Researcher: The site on this target, a DUF2258 domain-containing protein from Thermoprotei, mixes exposed hydrophobic side chains with charges of both signs. How does a helical minibinder cover the former while satisfying the latter?

Target: MPTLRSGYIIVGAYADKIRRVAFAQLKDSVKEGILKSSDIAYHVGQLNRVLYKVLVDDLKLGKGDVVRISIDYEVRQGLIEWKFDTLKIEAFRRIPDEEVTSVLGKVRTEVRAVIETAIQFTMEKLGETEDGDVVYAMKLGDREVGVFIATVVDEDVVFVKKGAAIEPTPMVIEKLRINCDGRPVDEAIKSNIDKFTSSARYVSFSEATKIIEMVKKRVGIEYKVEKLEEVEE

Starting binder: MTKEELLKLLDREYEILNKHLKKTKDNEEKVEVALFYYGEMEDAVNEYAFFDGNYTKEEKEEVLKKLIEKQNKILKLMKEYEQ

Co-folded model of the target and the binder:
């Protein structure tokens, strides 16, 4: 049993699309003399009146909405018999343009916040310098991606002097003050490490790695850049 | 567009159809010309009365009746040219 299938079509053009699909699909029936073009026009007209009731009167779709329509039929001499018990319609309402524009306006003002909430650095203390500064590794999951050096000014203030990371994008952190708010220093740094990306200056991979090397040398650690050098293009 | 303007538009389209048919010599082409206006009238009623218009149910029924009358005349023309 043959099936007329519209594909995804704009509702405002449904009648034209249904006529075009029907004539294309029944072209051989016209060539063989089973149907005349006037027979097809008449029977598609009847189908399109039923579709109007469903799409416009009952579903109340607008011209910009989308549907996908299918119906089985039989061809007889001079006749098309639509099998309306097989009629299927998928219908999709368009989101109003005003809603989309409103969302886009909000996204433009919130892009930095959306990006920053996706980054979850952790840290690991690597050591202390002779000057009393503390050096930490910055990690994403189990991967060490960077390092920073900080001065503990007193029990309430930690000053990140310099640091760099190569993920998510090569960056340098300089002169970031962290207030402890009554917390131990390590805990205060951990709760503020998300601010490192908002304070960062974005740089080349080469510049970031140089800074990582310089900071690690201050605690006697040799920097190795093994896995990340294999990734980039 | 008001109901009255749309009914006049359908009359005008039928006049244009008849002028086009007079300029068309081949019967196979006349069938295609008639089919074109058959679809154009349906599309105009859908656009102006059904999708865009603020027509009452009674006005929609009146416009649909007129459309069917015009389309039945066009089907008659097509059948004449097909034989």
């Amino acid at each position: 049993m043959p099936t007329l299938r519209s594909g995804y079509i704009i509702v405002g053009a449904y009648a034209d699309k249904i006529r075009r699909v029907a004539f294309a699909q029944l072209k051989d029936s016209v060539k063989e003399g089973i149907l005349k073009s006037s027979d097809i026009a008449y029977h598609v007209g009847q189908l399109n009146r039923v579709l109007y009731k469903v799409l416009v009167d009952d579903l109340k779709l607008g011209k910009g909405d989308v549907v996908r329509i299918s119906i089985d039929y039989e061809v007889r001499q001079g006749l098309i018999e639509w099998k309306f018990d097989t009629l299927k319609i998928e219908a999709f309402r368009r989101i109003p343009d005003e809603e989309v524009t409103s969302v886009l306006g909000k996204v433009r003002t919130e892009v930095r916040a959306v990006i920053e909430t996706a980054i979850q650095f952790t840290m690991e203390k690597l050591g202390e310098t002779e000057d009393g500064d503390v050096v930490y590794a910055m990690k994403l999951g189990d991967r060490e991606v960077g390092v920073f050096i900080a001065t503990v000014v007193d029990e309430d203030v930690v000053f990140v002097k310099k640091g760099a990371a190569i993920e998510p994008t090569p960056m340098v952190i300089e002169k970031l003050r962290i207030n402890c708010d009554g917390r131990p220093v390590d805990e205060a740094i951990k709760s503020n490490i998300d601010k490192f990306t908002s304070s960062a200056r974005y740089v080349s991979f080469s510049e970031a790695t140089k800074i990582i090397e310089m900071v690690k040398k201050r605690v006697g650690i040799e920097y190795k850049v093994e896995k990340l050098e294999e990734v980039e293009e | 567009m008001t109901k009255e303007e749309l009914l006049k538009l359908l009359d005008r389209e039928y006049e244009i159809l008849n002028k086009h048919l007079k300029k068309t010599k081949d019967n196979e082409e006349k069938v295609e010309v008639a089919l074109f206006y058959y679809g154009e009238m349906e599309d105009a009623v859908n656009e102006y009365a059904f999708f865009d218009g603020n027509y009452t149910k009674e006005e929609k029924e009146e416009v649909l009746k007129k459309l069917i009358e015009k389309q039945n005349k066009i089907l008659k023309l097509m059948k004449e040219y097909e034989q």

Modeller: All structures and outcomes here are predictions, with no measured affinities behind them. The binder presents its second and third helices and the loop between them. Each step mutates the reference, the best binder so far.

Researcher: What do F50H and F51W do?

Modeller: The calculation has no real preference, so the reference stays. On the binder, H50 keeps the packing against target Y52 and adds a hydrogen bond. Loop residue W51 covers the same patch as phenylalanine, target V11, G12, Y14, V56 and K63, and also reaches G62. A larger ring apparently fits.

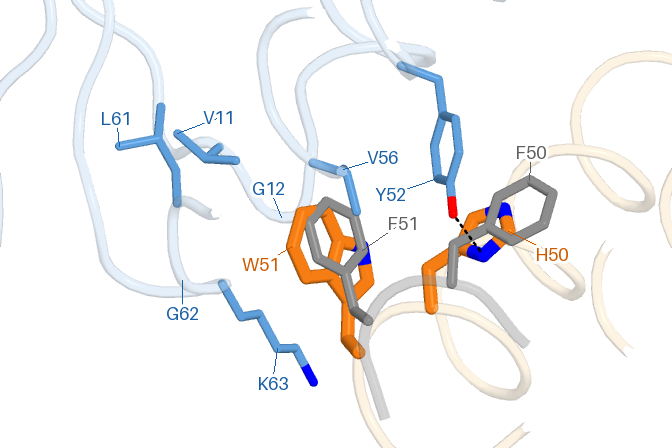
Binder F51W and F50H near target V11, Y52, V56 and K63, with old side chains gray, new ones orange and target residues blue. These views use one predicted model apiece and draw its polar contacts as dashes; only those that persist from model to model count as bonds in the text.

Researcher: And F51I with L75Q?

Modeller: They are strongly disfavored, and no reliable binding arrangement emerges. Isoleucine replaces the flat loop ring with a branched chain, while glutamine puts an amide where leucine in helix 3 lies against target S38 and Y42. Either could spoil hydrophobic packing.

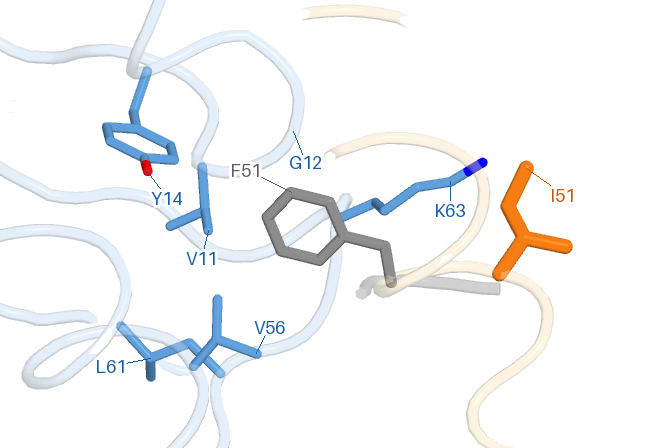
F51I overlaid on the reference pose, near target V11, Y14 and V56.

Researcher: How about E42Q and F50M?

Modeller: The calculation disfavors them. In helix 2, E42 rests on target A15 and forms a salt bridge with R19, whereas neutral glutamine only grazes both. Binder M50 still meets target Y52, adding a backbone hydrogen bond, and binder E47 gains one to target K63. The lost charge pair is a plausible cost, though not an isolated one.

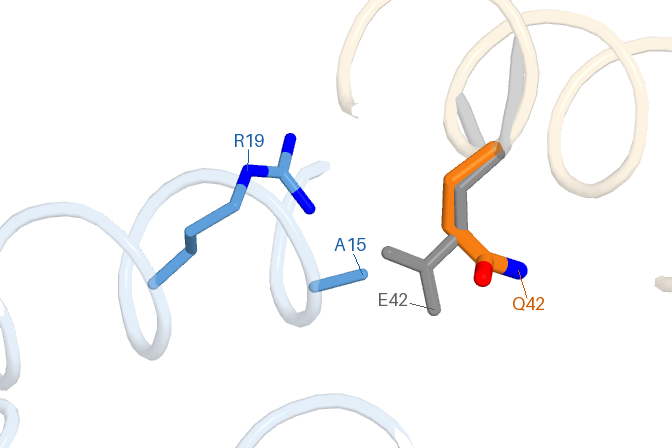
E42Q beside target A15 and R19.

Researcher: What about E42V with F51L?

Modeller: This pair is heavily disfavored, leaving the binder's placement uncertain. Valine cannot pair with target R19, and leucine offers the patch around target V56 no aromatic face.

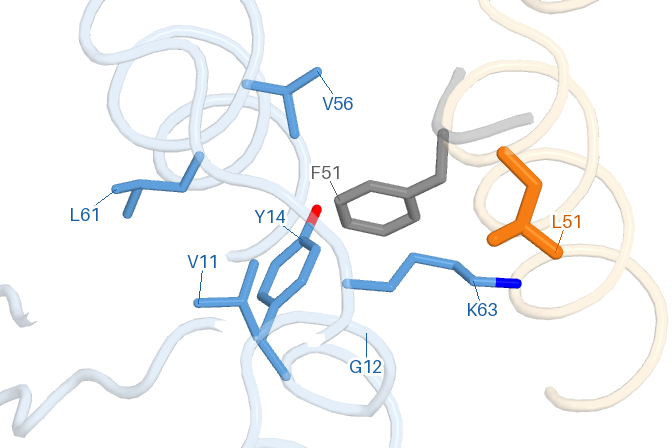
F51L overlaid on the reference pose, near target V11, Y14 and V56.

Researcher: How do Y38F, N46S and F50Y fare?

Modeller: They are favored and become the reference. All lie in helix 2. F38 stays against target A41 but gives up tyrosine's hydrogen bond to its backbone. Where asparagine only brushes target Y14 and A15, the shorter S46 hydrogen-bonds to the backbone of target G12. Y50 extends its packing from target Y52 to Y14, and binder L75 now reaches target A41. A closer fit may explain the gain, but the credit is shared.

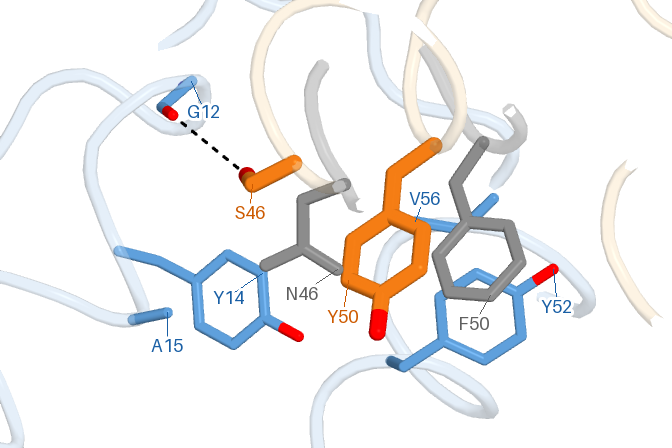
F50Y and N46S near target G12, Y14 and Y52.

Researcher: What happens with D43N and L64I?

Modeller: The calculation favors them, and both carry forward. Binder D43, in helix 2, bridges to target R19 but sits against the like charge of target D16. Asparagine hydrogen-bonds to both, presumably relieving the repulsion. In helix 3, I64 settles against target Y52, which leucine hardly reaches.

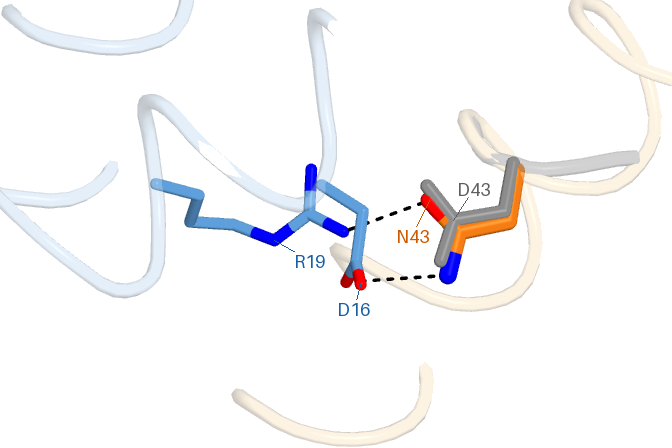
D43N beside target D16 and R19.

Researcher: And K19E with N43G?

Modeller: They are strongly disfavored. Binder K19, in helix 1, has a salt bridge to target D154, which glutamate cannot keep. Glycine at 43 loses the hydrogen bonds to target D16 and R19 and may also loosen the helix. Neither new residue holds a lasting target contact.

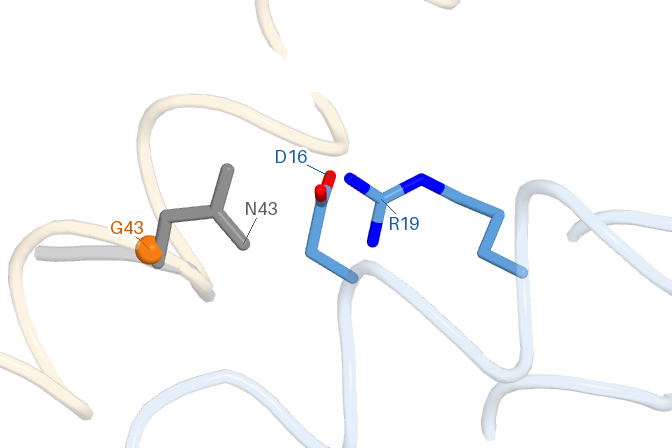
N43G beside target D16 and R19.

Researcher: What comes of K23Y and M78Q?

Modeller: The calculation disfavors them by a wide margin. Binder K23, in helix 1, lies along target T151, V152 and V153, hydrogen-bonding to the V152 backbone. Tyrosine retains only V153 and bonds to D154 instead. In helix 3, Q78 keeps target S38 but loses methionine's contact with S37. Nearby, binder L75 leaves target A41 and binder E82 loses a backbone hydrogen bond to target K36. A new salt bridge from binder K19 to target D156 seemingly cannot compensate.

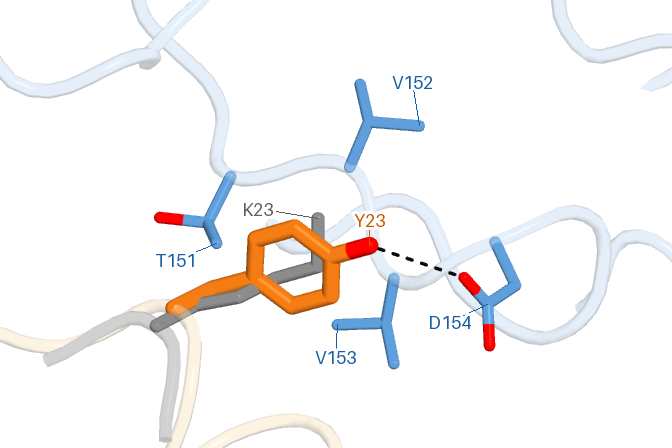
K23Y near target T151, V152, V153 and D154.

Researcher: What about E42V and F51L on the current reference?

Modeller: Again they are heavily disfavored, with no dependable pose. The mutations gained since do not appear to replace the salt bridge to target R19 and the ring against target V11 and V56.

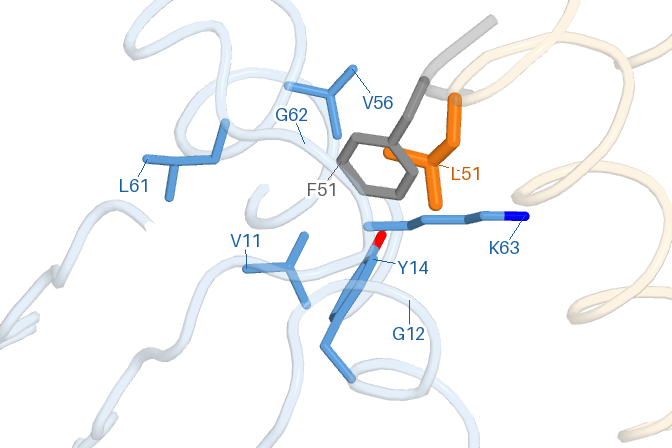
F51L near target V11, V56 and K63.

Researcher: How do E29D and M41I do?

Modeller: They are favored, giving a new reference. Both lie in helix 2. The shorter aspartate loses glutamate's salt bridge to target K161, and neither residue at binder position 41 touches the target consistently. The contacts do not explain this gain.

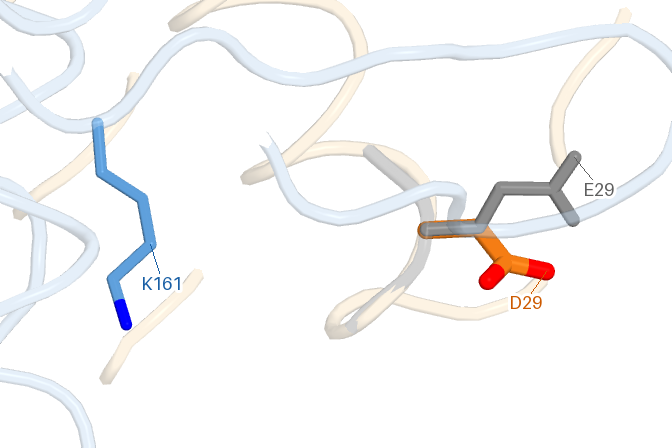
E29D near target K161.

Researcher: And F38R, K60I and I68V?

Modeller: Together they are strongly disfavored. Binder R38 stays on target A41 and hydrogen-bonds to its backbone, but binder L75 loses that alanine. In helix 3, I60 packs against target Y52, which lysine only skims, and V68 keeps isoleucine's contact with target R49. Binder K57 even gains a salt bridge to target D57. Placing a charge amid hydrophobic packing may outweigh these additions.

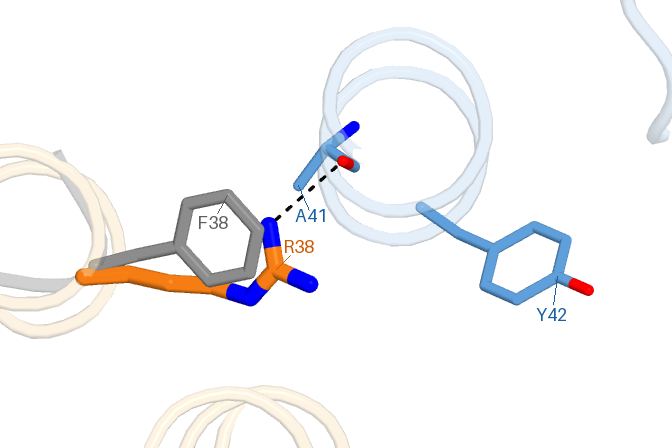
F38R near target A41 and Y42.

Researcher: What of L35I, F38M and Q71E?

Modeller: The calculation sharply disfavors them. In helix 2, I35 still meets target F23, and M38 touches target R19 as well as A41. In helix 3, E71 remains marginal to target R49, like glutamine, and grazes R19. Despite new contacts elsewhere, binder N43 loses its hydrogen bond to target R19 and binder E47 its backbone bond to target K63. Disturbing that polar network may be the cost.

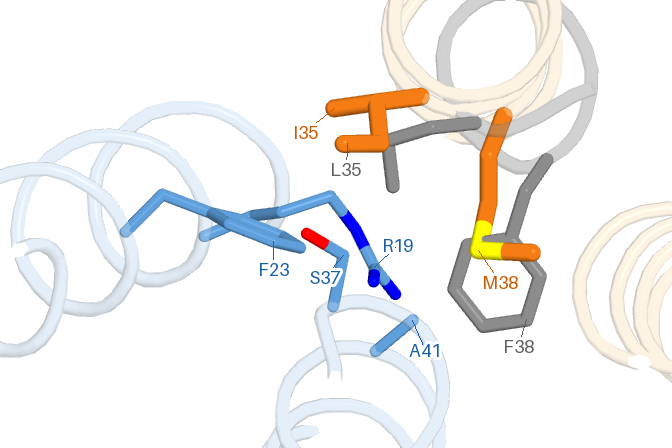
F38M and L35I near target R19, F23 and A41.

Researcher: And L75A with M78Q?

Modeller: These are heavily disfavored, and the model finds no trustworthy placement. Binder L75 covers target S38, A41 and Y42, and M78 covers S37 and S38. Shrinking one and making the other polar probably weakens the hold of helix 3.

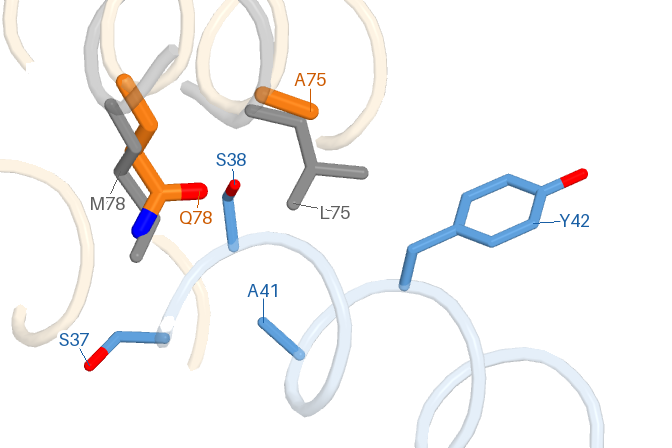
M78Q and L75A near target S37, S38, A41 and Y42.

Researcher: How do N43D, S46F and I68E fare?

Modeller: They are strongly disfavored, although binder E68 adds a salt bridge to its packing on target R49. Aspartate at 43 regains the bridge to target R19 along with the repulsion from D16. Binder F46 trades serine's bond to target G12 for packing on Y14, A15, N48 and Y52. Its bulk may displace neighbors, since binder E42 loses target A15 and binder Y50 loses target Y14.

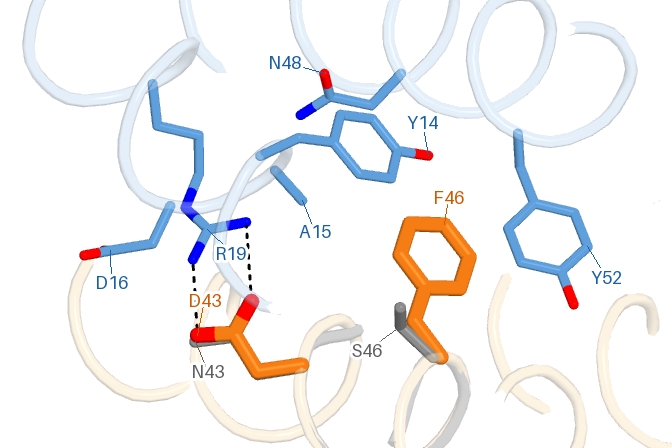
S46F and N43D near target Y14, A15, D16 and R19.

Researcher: What do N43F and F51Y do?

Modeller: The calculation disfavors them strongly. Binder F43 cannot make asparagine's hydrogen bonds to target D16 and R19, and merely brushes G12. Binder Y51 keeps target V56 and K63 and touches G62, but leaves V11, G12 and Y14. Binder S46, E47 and Y50 also lose contacts, suggesting that this end of helix 2 shifts.

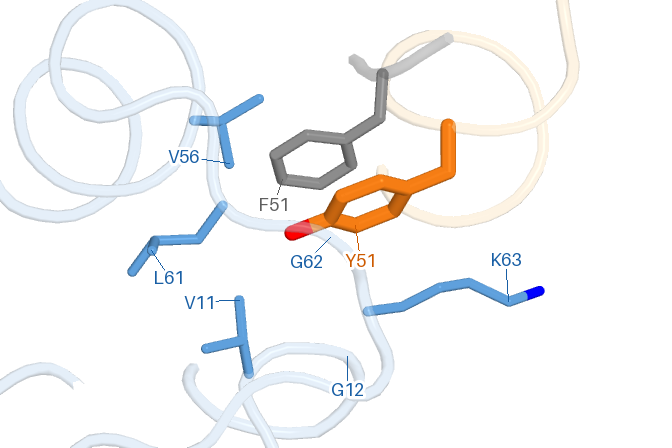
F51Y near target V11, G12, V56 and K63.

Researcher: Which design comes out best overall?

Modeller: The one carrying E29D, Y38F, M41I, D43N, N46S, F50Y and L64I. It is strongly favored over the start, and its interface is predicted with confidence.

Final binder: MTKEELLKLLDREYEILNKHLKKTKDNEDKVEVALFYFGEIENAVSEYAYFDGNYTKEEKEEVIKKLIEKQNKILKLMKEYEQ

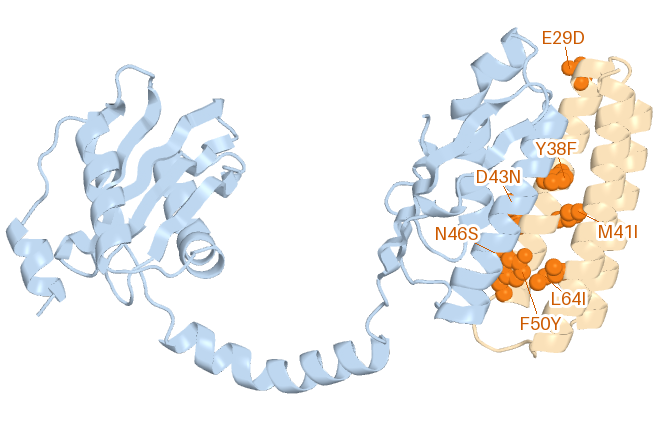
The final complex, with the target pale blue, the binder pale orange and side chains differing from the start as orange spheres.

Researcher: So what does this target want from a binder?

Modeller: The predictions favor aromatic residues at binder 50 and 51, over target V11, Y14, Y52 and V56. Phenylalanine suits 51, and tryptophan appears tolerated. They favor hydrophobic side chains at binder 35, 38, 64, 68, 75 and 78, with E82 hydrogen-bonding to target S37 and S38. Between these patches, they favor glutamate at 42 for target R19, a neutral amide at 43 for target D16 and R19, a small serine at 46 for the target G12 backbone, and glutamate at 47 for target K63.

Disfavored designs include those with isoleucine, leucine or tyrosine at binder 51, no charge at 42, an acid, glycine or ring at 43, bulk at 46, arginine or methionine at 38, or small or polar replacements at 75 and 78. Every step combines mutations, so these individual preferences remain inferences.